A valine stands out among the mostly charged and polar side chains on one helical face of the target, the ATP-dependent Clp protease adaptor ClpS from an unclassified Bradyrhizobium. The binder is an antibody Fv. Every structure and outcome here is a computer prediction, and none has been checked by experiment.

Target sequence: MLEVLVFNDDVTPMDFVVNVLERVFGKSRDEAIKIMLEAHHDGQASCGVYAETHARDLASRAKVCAEQAGHPLKFSVAKATPSG

Starting Fv: VH: DVQLQESGPSLVKPSQTLSLTCSVTGDSVTSGSWSWIRKFPGNRLEYMGYVSYDGLIAYNPSLKSRISITRDTSKNQYYLDLNSVTTEDTATYYCANKDGAYWGQGTLVTVSA VL: DIVLTQSPATLSVTPGNSVSLSCRASQSVDDELHWYQQKSHESPRLLIKYADELQSGIPSRFRGRGRGTRFRLSINSVETEDFGMYFCQQDDLFPYTFGGGTKLEIK

A model of the two together, with the target as the first chain:
């Protein structure tokens, strides 16, 4: 399982971030706003945890949305380890 | 198996448009995302841009409005147009899928008067 | 743009010995760092995705590691077919960028 993270930057419009979270990750508007605000305040936020192939696909699709709109919005994946 | 092959002129004059074709076999051009990458003399690689499966594009800002990447689904090809070339655009040009798993053989394009 | 600095520029090695190639990013690219091999008159060949994921058909003597700003490619027991150029590439932040390369040559 991998976690997908979104990162704050000073350039990307907040409404764009919300839109990507809704369109790519299927978040409700309220959840997307919450994630966007968390990224703004904490520097990053979780978009969710997914199976490895799915997590990378979602992160890639989100990054492509930002790249094609000319925004530096960053998404990454992090390895999840089973709790031990 | 996906295969990619570049075609186009090997010599282009300054100020003209460099136009290259990438022919894709083994996959539909609408099922993948496709890149243009060039290698300058001296082994410096530059990622020029890509077109995604839905037809949208991203271009390296260093190329500004000089670059255009398009595709023709009926021919299963995608294209690079680079306007207003100078000798600094002399490079080996590669087409590749966006993930980097499949590359064309590369085509050397020389820009010279 | 994210600058990738590869070192050393040239690495001379006797076949059978092991080597390690370095790639350093000017800012974090998390695990979005990939390794290519390019031999003379050939196209780049993808070796490693996401810092440590060995690609299909690549010998197990190749191994990648790293996260953030520091990455390494290791080749255990170098074979004569391994000589050539090695490039790291990031796709974390567009425009994607490549390192300047390390030339692996026979000693």
């Amino acid at each position: 399982m991998l976690e997908v993270l979104v990162f704050n930057d000073d350039v990307t419009p907040m409404d764009f971030v919300v839109n990507v979270l809704e369109r790519v990750f299927g978040k409700s508007r309220d959840e997307a706003i919450k994630i966007m605000l968390e990224a703004h305040h904490d520097g990053q936020a979780s978009c969710g945890v997914y199976a490895e192939t799915h997590a990378r696909d979602l992160a890639s699709r989100a990054k492509v949305c930002a790249e094609q709109a000319g925004h530096p919005l960053k998404f990454s994946v992090a390895k999840a380890t089973p709790s031990g | 198996d996906v295969q990619l092959q570049e075609s186009g002129p090997s010599l282009v004059k300054p100020s003209q448009t460099l136009s290259l074709t990438c022919s894709v076999t083994g996959d539909s051009v609408t099922s993948g995302s496709w890149s243009w990458i060039r290698k300058f003399p001296g082994n410096r690689l530059e990622y020029m841009g890509y077109v995604s499966y839905d037809g949208l594009i991203a271009y390296n800002p260093s190329l500004k409005s000089r670059i255009s990447i398009t595709r023709d689904t009926s021919k299963n090809q995608y294209y690079l147009d680079l306007n207003s070339v100078t000798t600094e655009d002399t490079a080996t040009y590669y087409c590749a899928n966006k993930d980097g798993a499949y590359w064309g053989q590369g085509t050397l394009v020389t820009v010279s008067a | 743009d994210i600058v990738l600095t590869q070192s050393p520029a040239t690495l001379s090695v006797t076949p059978g010995n092991s080597v390690s190639l370095s790639c350093r990013a000017s800012q974090s690219v998390d695990d979005e760092l990939h390794w290519y091999q390019q031999k003379s008159h050939e196209s780049p060949r993808l070796l490693i995705k996401y810092a440590d994921e060995l690609q299909s058909g690549i010998p197990s003597r190749f191994r990648g590691r790293g996260r953030g700003t520091r990455f390494r490619l290791s080749i255990n027991s170098v074979e004569t077919e391994d000589f050539g150029m090695y490039f790291c590439q990031q796709d974390d932040l567009f425009p994607y960028t490549f390192g300047g390369g390390t030339k692996l040559e026979i000693k």

Numbering is sequential along each chain. Binder residues are marked VH or VL, and unmarked residues belong to ClpS. Each variant is compared with the template, the best design so far, which at first is the starting Fv.

Problem: VH Ser52 in CDR-H2 hydrogen-bonds to Gln68, and VL Tyr50 in CDR-L2 rests against Arg56. What do VH Ser52Arg and VL Tyr50Glu do together?

Solution: Predicted affinity is far lower, and the Fv cannot be placed reliably. A long arginine may crowd the space beside Gln68, or glutamate may poorly replace the ring's packing.

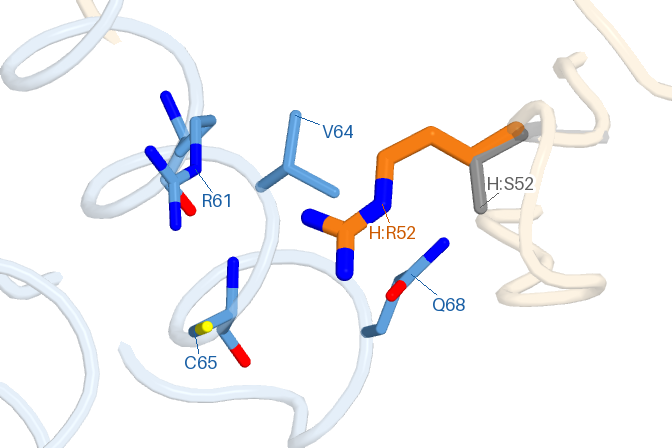
VH Ser52Arg on the template's pose, with the old side chain gray, the new one orange, and target residues Arg61, Val64, Cys65 and Gln68 blue. Here and below, any dashes link polar atoms that lie close in one sampled model; the text counts only contacts that most of the models share.

Problem: VL Phe94 in CDR-L3 lies against Glu67. What follows from VL Phe94Leu?

Solution: This variant is expected to be a far stronger binder and becomes the template. The leucine packs on both Val64 and Glu67, and its backbone hydrogen-bonds to Glu67. The pose shifts: VH Tyr50 gives up its hold on those residues, while VH Tyr53 gains contacts with Asp57 and Arg61. The smaller, branched side chain probably lets the Fv settle more snugly against the helix.

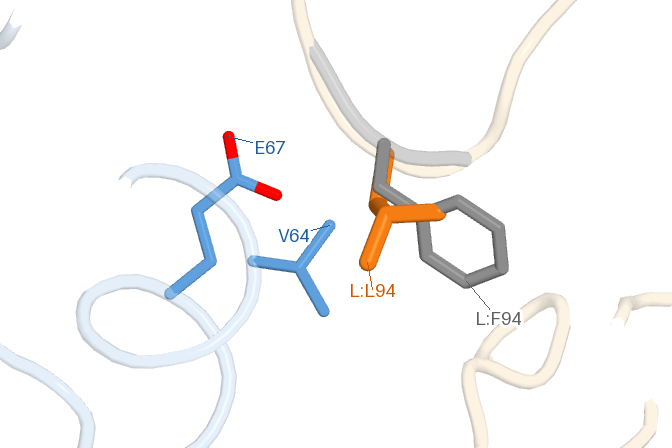
VL Phe94Leu by Val64 and Glu67, with the old binder laid onto the new pose.

Problem: Next door, VL Leu93 now leans on Glu67. How does VL Leu93Pro fare?

Solution: Predicted affinity is lower. Proline only grazes Glu67, and VL Asp92, now packed on Lys63, comes close to Glu67's like charge. The rigid ring may bend the loop into this unfavorable approach.

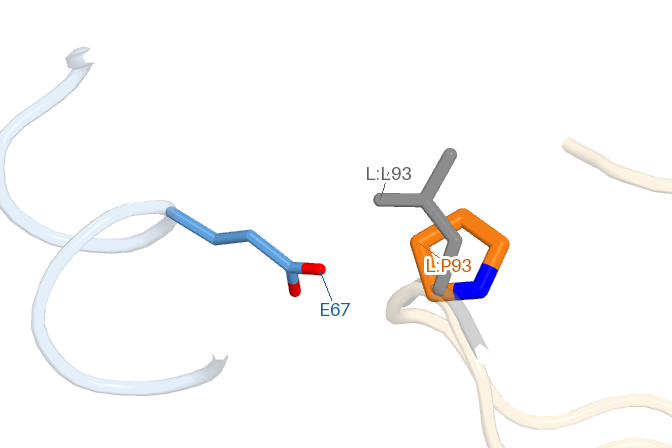
VL Leu93Pro beside Glu67.

Problem: VH Asp54 forms a salt bridge with Arg61, and VL Asp92 forms one with Lys63. What happens with VH Asp54Asn and VL Asp92Thr?

Solution: A far weaker binder is expected, with no dependable pose. Both replacements are neutral, so lost charge pairing is the likely cause, though the share of each is unknown.

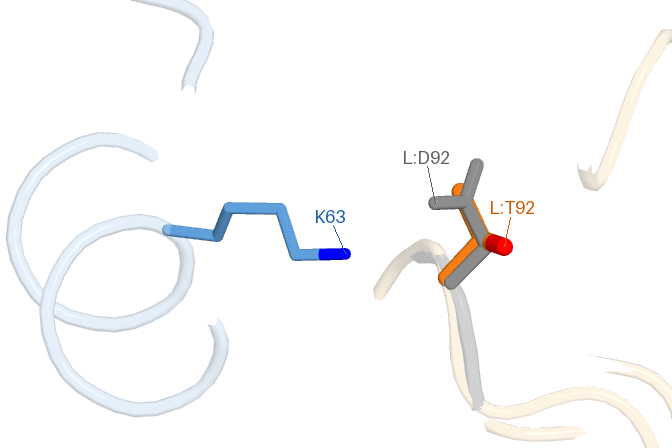
VL Asp92Thr near Lys63, on the template's pose.

Problem: VH Tyr50 brushes Ser60 and Val64, while VL Leu93 packs on Glu67. What comes of VH Tyr50Phe with VL Leu93Ile?

Solution: Predicted affinity is about the same, and the template stays. Phenylalanine packs on Val64, isoleucine makes only slight contact with Glu67, and VH Asp54 adds packing on Arg61. Either these small changes offset each other, or the hydroxyl and the leucine contribute little.

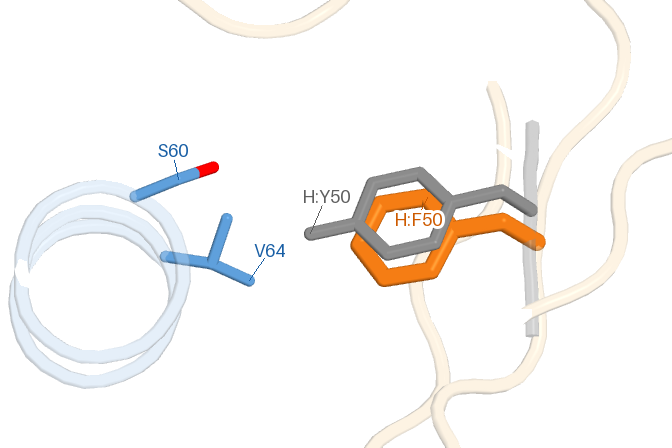
VH Tyr50Phe beside Ser60 and Val64.

Problem: VH Tyr53 packs on and hydrogen-bonds to both Asp57 and Arg61, and VH Ala58 skims Val64 and Gln68. Where do VH Tyr53Pro and VH Ala58Leu lead?

Solution: Predicted affinity falls far below the template's, and the binding pose is uncertain. Proline offers neither tyrosine's reach nor its hydroxyl and may distort CDR-H2, while leucine may be too bulky for alanine's place.

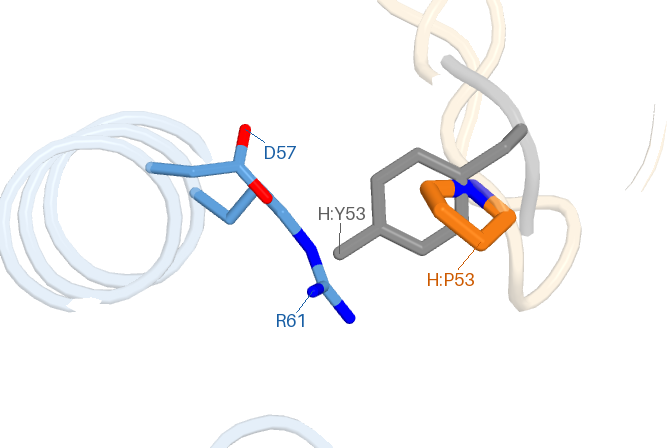
VH Tyr53Pro with Asp57 and Arg61.

Problem: What if the aspartates paired with Arg61 and Lys63 undergo the swaps VH Asp54Gln and VL Asp92Ser?

Solution: The variant is expected to be a far weaker binder. It adopts a different pose, with glutamine lightly touching Arg23, Cys65 and Gln68, and serine just reaching Lys63. Two sets of neutral replacements now suggest that at least one salt bridge helps position the Fv.

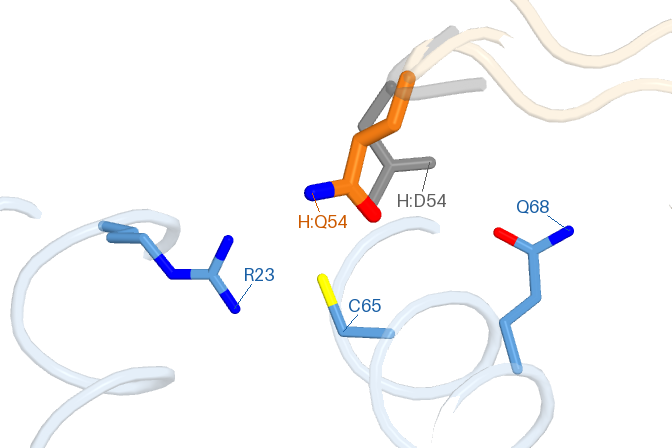
VH Asp54Gln near Arg23, Cys65 and Gln68, with the old binder laid onto the new pose.

Problem: VH Ala58 sits at the edge of Val64 and Gln68, and VL Tyr50 packs on Arg56. What is the effect of VH Ala58Tyr plus VL Tyr50Glu?

Solution: Predicted affinity is much lower, and no trustworthy pose emerges. Glutamate could in principle pair with Arg56, but both variants carrying it fare poorly. Arginine's flat end may prefer an aromatic ring, although crowding at VH position 58 could also explain this result.

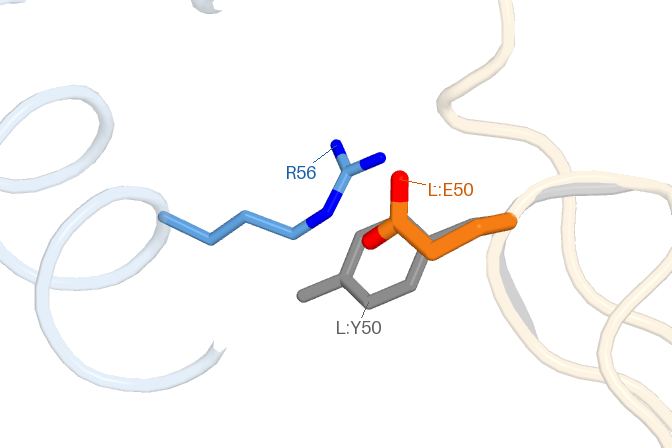
VL Tyr50Glu near Arg56, on the template's pose.

Problem: VL Tyr96 in CDR-L3 makes glancing contact with Ser60 and Val64. What does VL Tyr96Asp do?

Solution: This single swap is expected to make a far weaker binder, with no settled pose. Such light contacts hardly explain the loss. The ring may support the junction of VH and VL, and a charge may be costly beside nonpolar Val64.

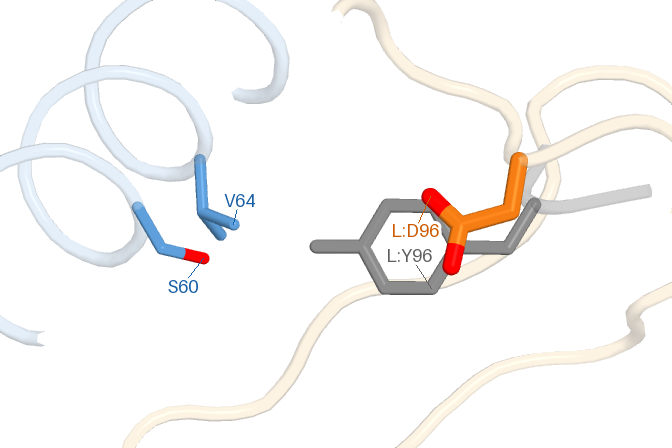
VL Tyr96Asp with Ser60 and Val64.

Problem: VH Leu56 nestles against Arg61, Val64 and Cys65, and VH Ala58 just meets Val64 and Gln68. How do VH Leu56Thr and VH Ala58Gln compare?

Solution: Predicted affinity is far lower, and the Fv's placement is unreliable. Short, polar threonine probably covers this nonpolar patch poorly, and glutamine again adds bulk in place of alanine.

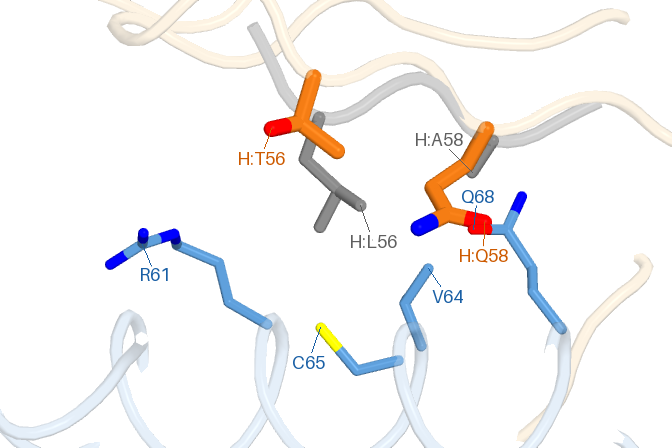
VH Leu56Thr and VH Ala58Gln on the template's pose, with Arg61, Val64, Cys65 and Gln68.

Problem: VH Tyr53 engages Asp57 and Arg61, while VL Asp91 lightly touches Lys63. What results from VH Tyr53Phe and VL Asp91Asn?

Solution: A much weaker binder is expected. Phenylalanine still packs on Arg61 but loses Asp57 and the hydrogen bonds, and asparagine has no lasting target contact. The missing hydroxyl is a plausible cause, though the second swap may contribute.

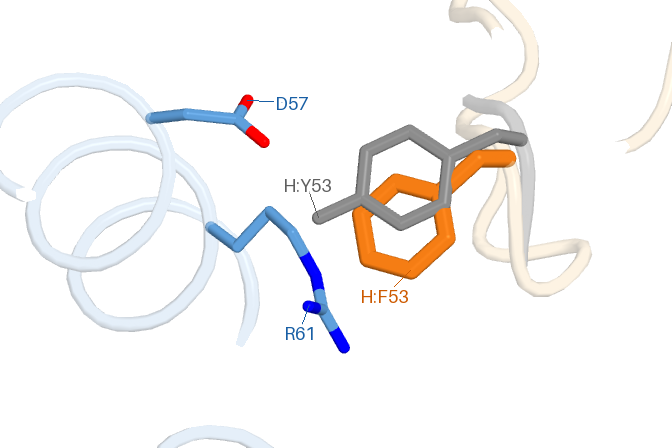
VH Tyr53Phe beside Asp57 and Arg61.

Problem: What happens when the same tyrosine, spanning Asp57 and Arg61, changes alone through VH Tyr53Glu?

Solution: Predicted affinity is lower. Glutamate holds no steady contact with ClpS, although VH Asp54 gains packing on Arg61. An acid may be repelled by Asp57, whereas tyrosine's ring and neutral hydroxyl can serve both members of this oppositely charged pair.

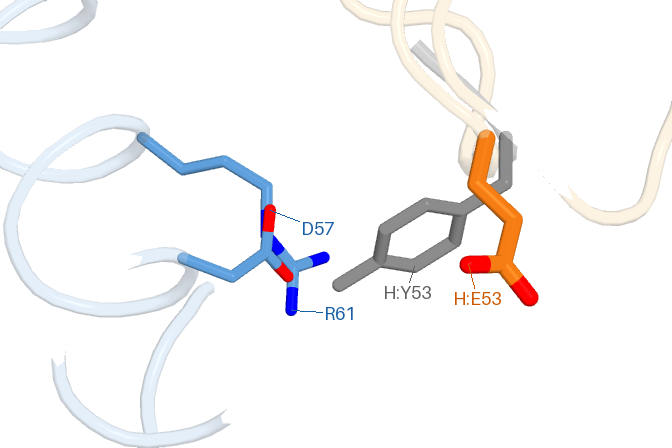
VH Tyr53Glu beside Asp57 and Arg61.

Problem: VL Glu53 in CDR-L2 lies near the like charge of Glu52, and VL Leu93 packs on Glu67. What do VL Glu53Gln and VL Leu93Ser bring?

Solution: The variant is expected to be a stronger binder, and both swaps enter the template. Glutamine hydrogen-bonds to Glu52, while serine scarcely meets Glu67. New backbone hydrogen bonds link VH Tyr59 to Gln68 and VL Asp92 to Lys63. Relieved repulsion and a readjusted CDR-L3 could each help, but neither swap is tested alone.

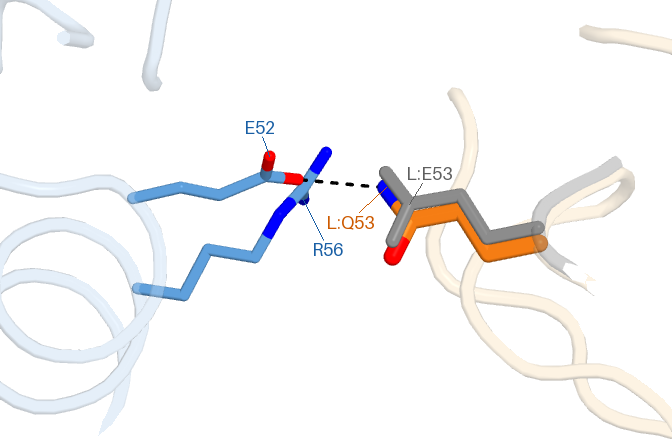
VL Glu53Gln with Glu52 and Arg56.

Problem: VH Leu56 packs on Arg61, Val64 and Cys65. VL Asp31 pairs with Arg56, VL Asp92 with Lys63, and VL Leu94 contacts Val64, Glu67 and Gln68. What follows from combining VH Leu56Met, VL Asp31Glu, VL Asp92Glu and VL Leu94Lys?

Solution: Predicted affinity is far lower, and the pose cannot be trusted. Lysine brings a charge toward Val64, the longer acids may misalign their salt bridges, and methionine reshapes the packing. No single cause can be picked out.

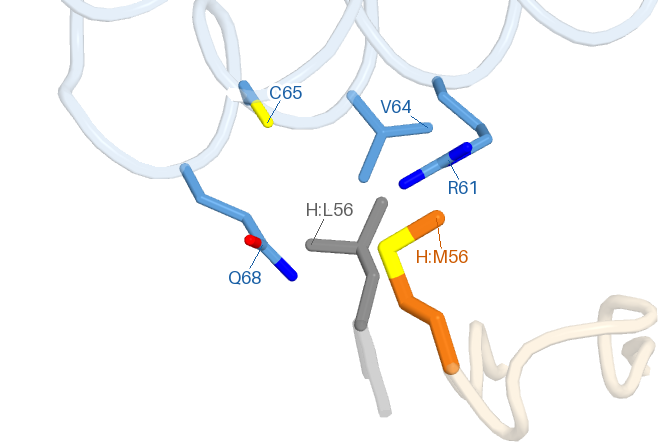
VH Leu56Met among Arg61, Val64, Cys65 and Gln68.

Problem: VH Ile57 hydrogen-bonds to Gln68 through its backbone, VL Asp91 grazes Lys63, and VL Asp30 and VL Gln55 have no stable target contact. What comes of VH Ile57Leu, VL Asp30Glu, VL Gln55Glu and VL Asp91Thr?

Solution: Predicted affinity is higher, and all four swaps are kept. VH Leu57 retains the backbone bond, VL Glu30 brushes Ser76, VL Glu55 stays clear, and VL Thr91 still grazes Lys63. VL Leu94 stops packing on Glu67. These contacts do not explain the gain.

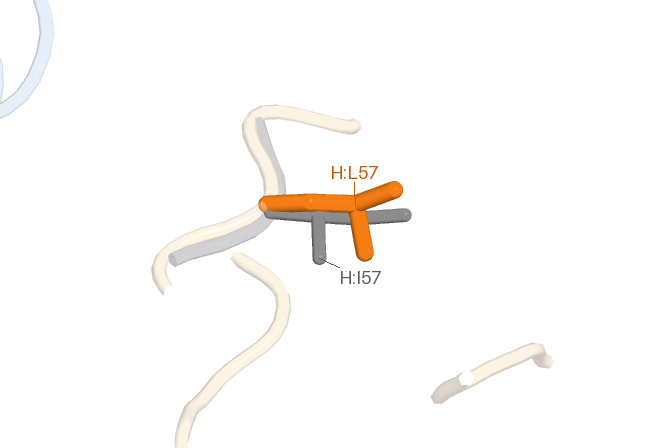
VH Ile57Leu, with no target residue close enough to be drawn.

That last variant is the best overall, with a confidently modelled interface and far higher predicted affinity than the starting Fv. It carries VH Ile57Leu and the VL swaps Asp30Glu, Glu53Gln, Gln55Glu, Asp91Thr, Leu93Ser and Phe94Leu.

Final Fv: VH: DVQLQESGPSLVKPSQTLSLTCSVTGDSVTSGSWSWIRKFPGNRLEYMGYVSYDGLLAYNPSLKSRISITRDTSKNQYYLDLNSVTTEDTATYYCANKDGAYWGQGTLVTVSA VL: DIVLTQSPATLSVTPGNSVSLSCRASQSVEDELHWYQQKSHESPRLLIKYADQLESGIPSRFRGRGRGTRFRLSINSVETEDFGMYFCQQTDSLPYTFGGGTKLEIK

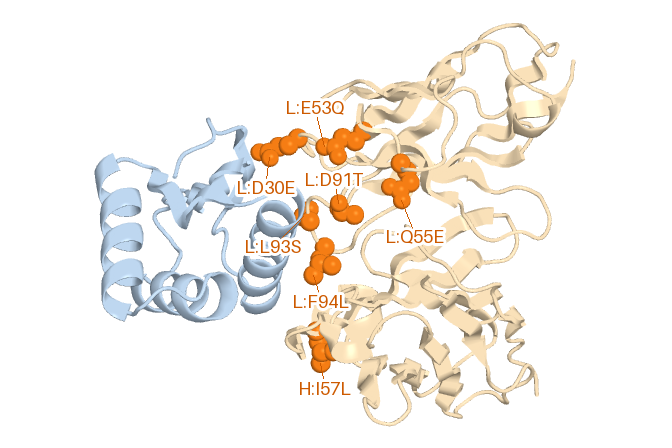
The final complex, with the target pale blue, the binder pale orange, and side chains that differ from the start as orange spheres.

Against ClpS, the predictions favor nonpolar cover for Val64, ringed by matched polar partners. The best single-swap evidence supports leucine at VL 94, tyrosine at VL 96, and tyrosine at VH 53 to span Asp57 and Arg61. Combined swaps suggest, less firmly, keeping leucine at VH 56, a small residue at VH 58 and an aromatic ring at VL 50 against Arg56. They also point to aspartates at VH 54 and VL 92 for Arg61 and Lys63, and a neutral amide at VL 53 facing Glu52. Salt bridges from VL Asp31 to Arg56 and VL Glu32 to Lys63, with backbone bonds to Glu67 and Gln68, complete the rim. The predictions disfavor proline at VL 93, charges beside Val64, acids near Glu52 or Asp57, and neutralizing the Arg61 and Lys63 partners together.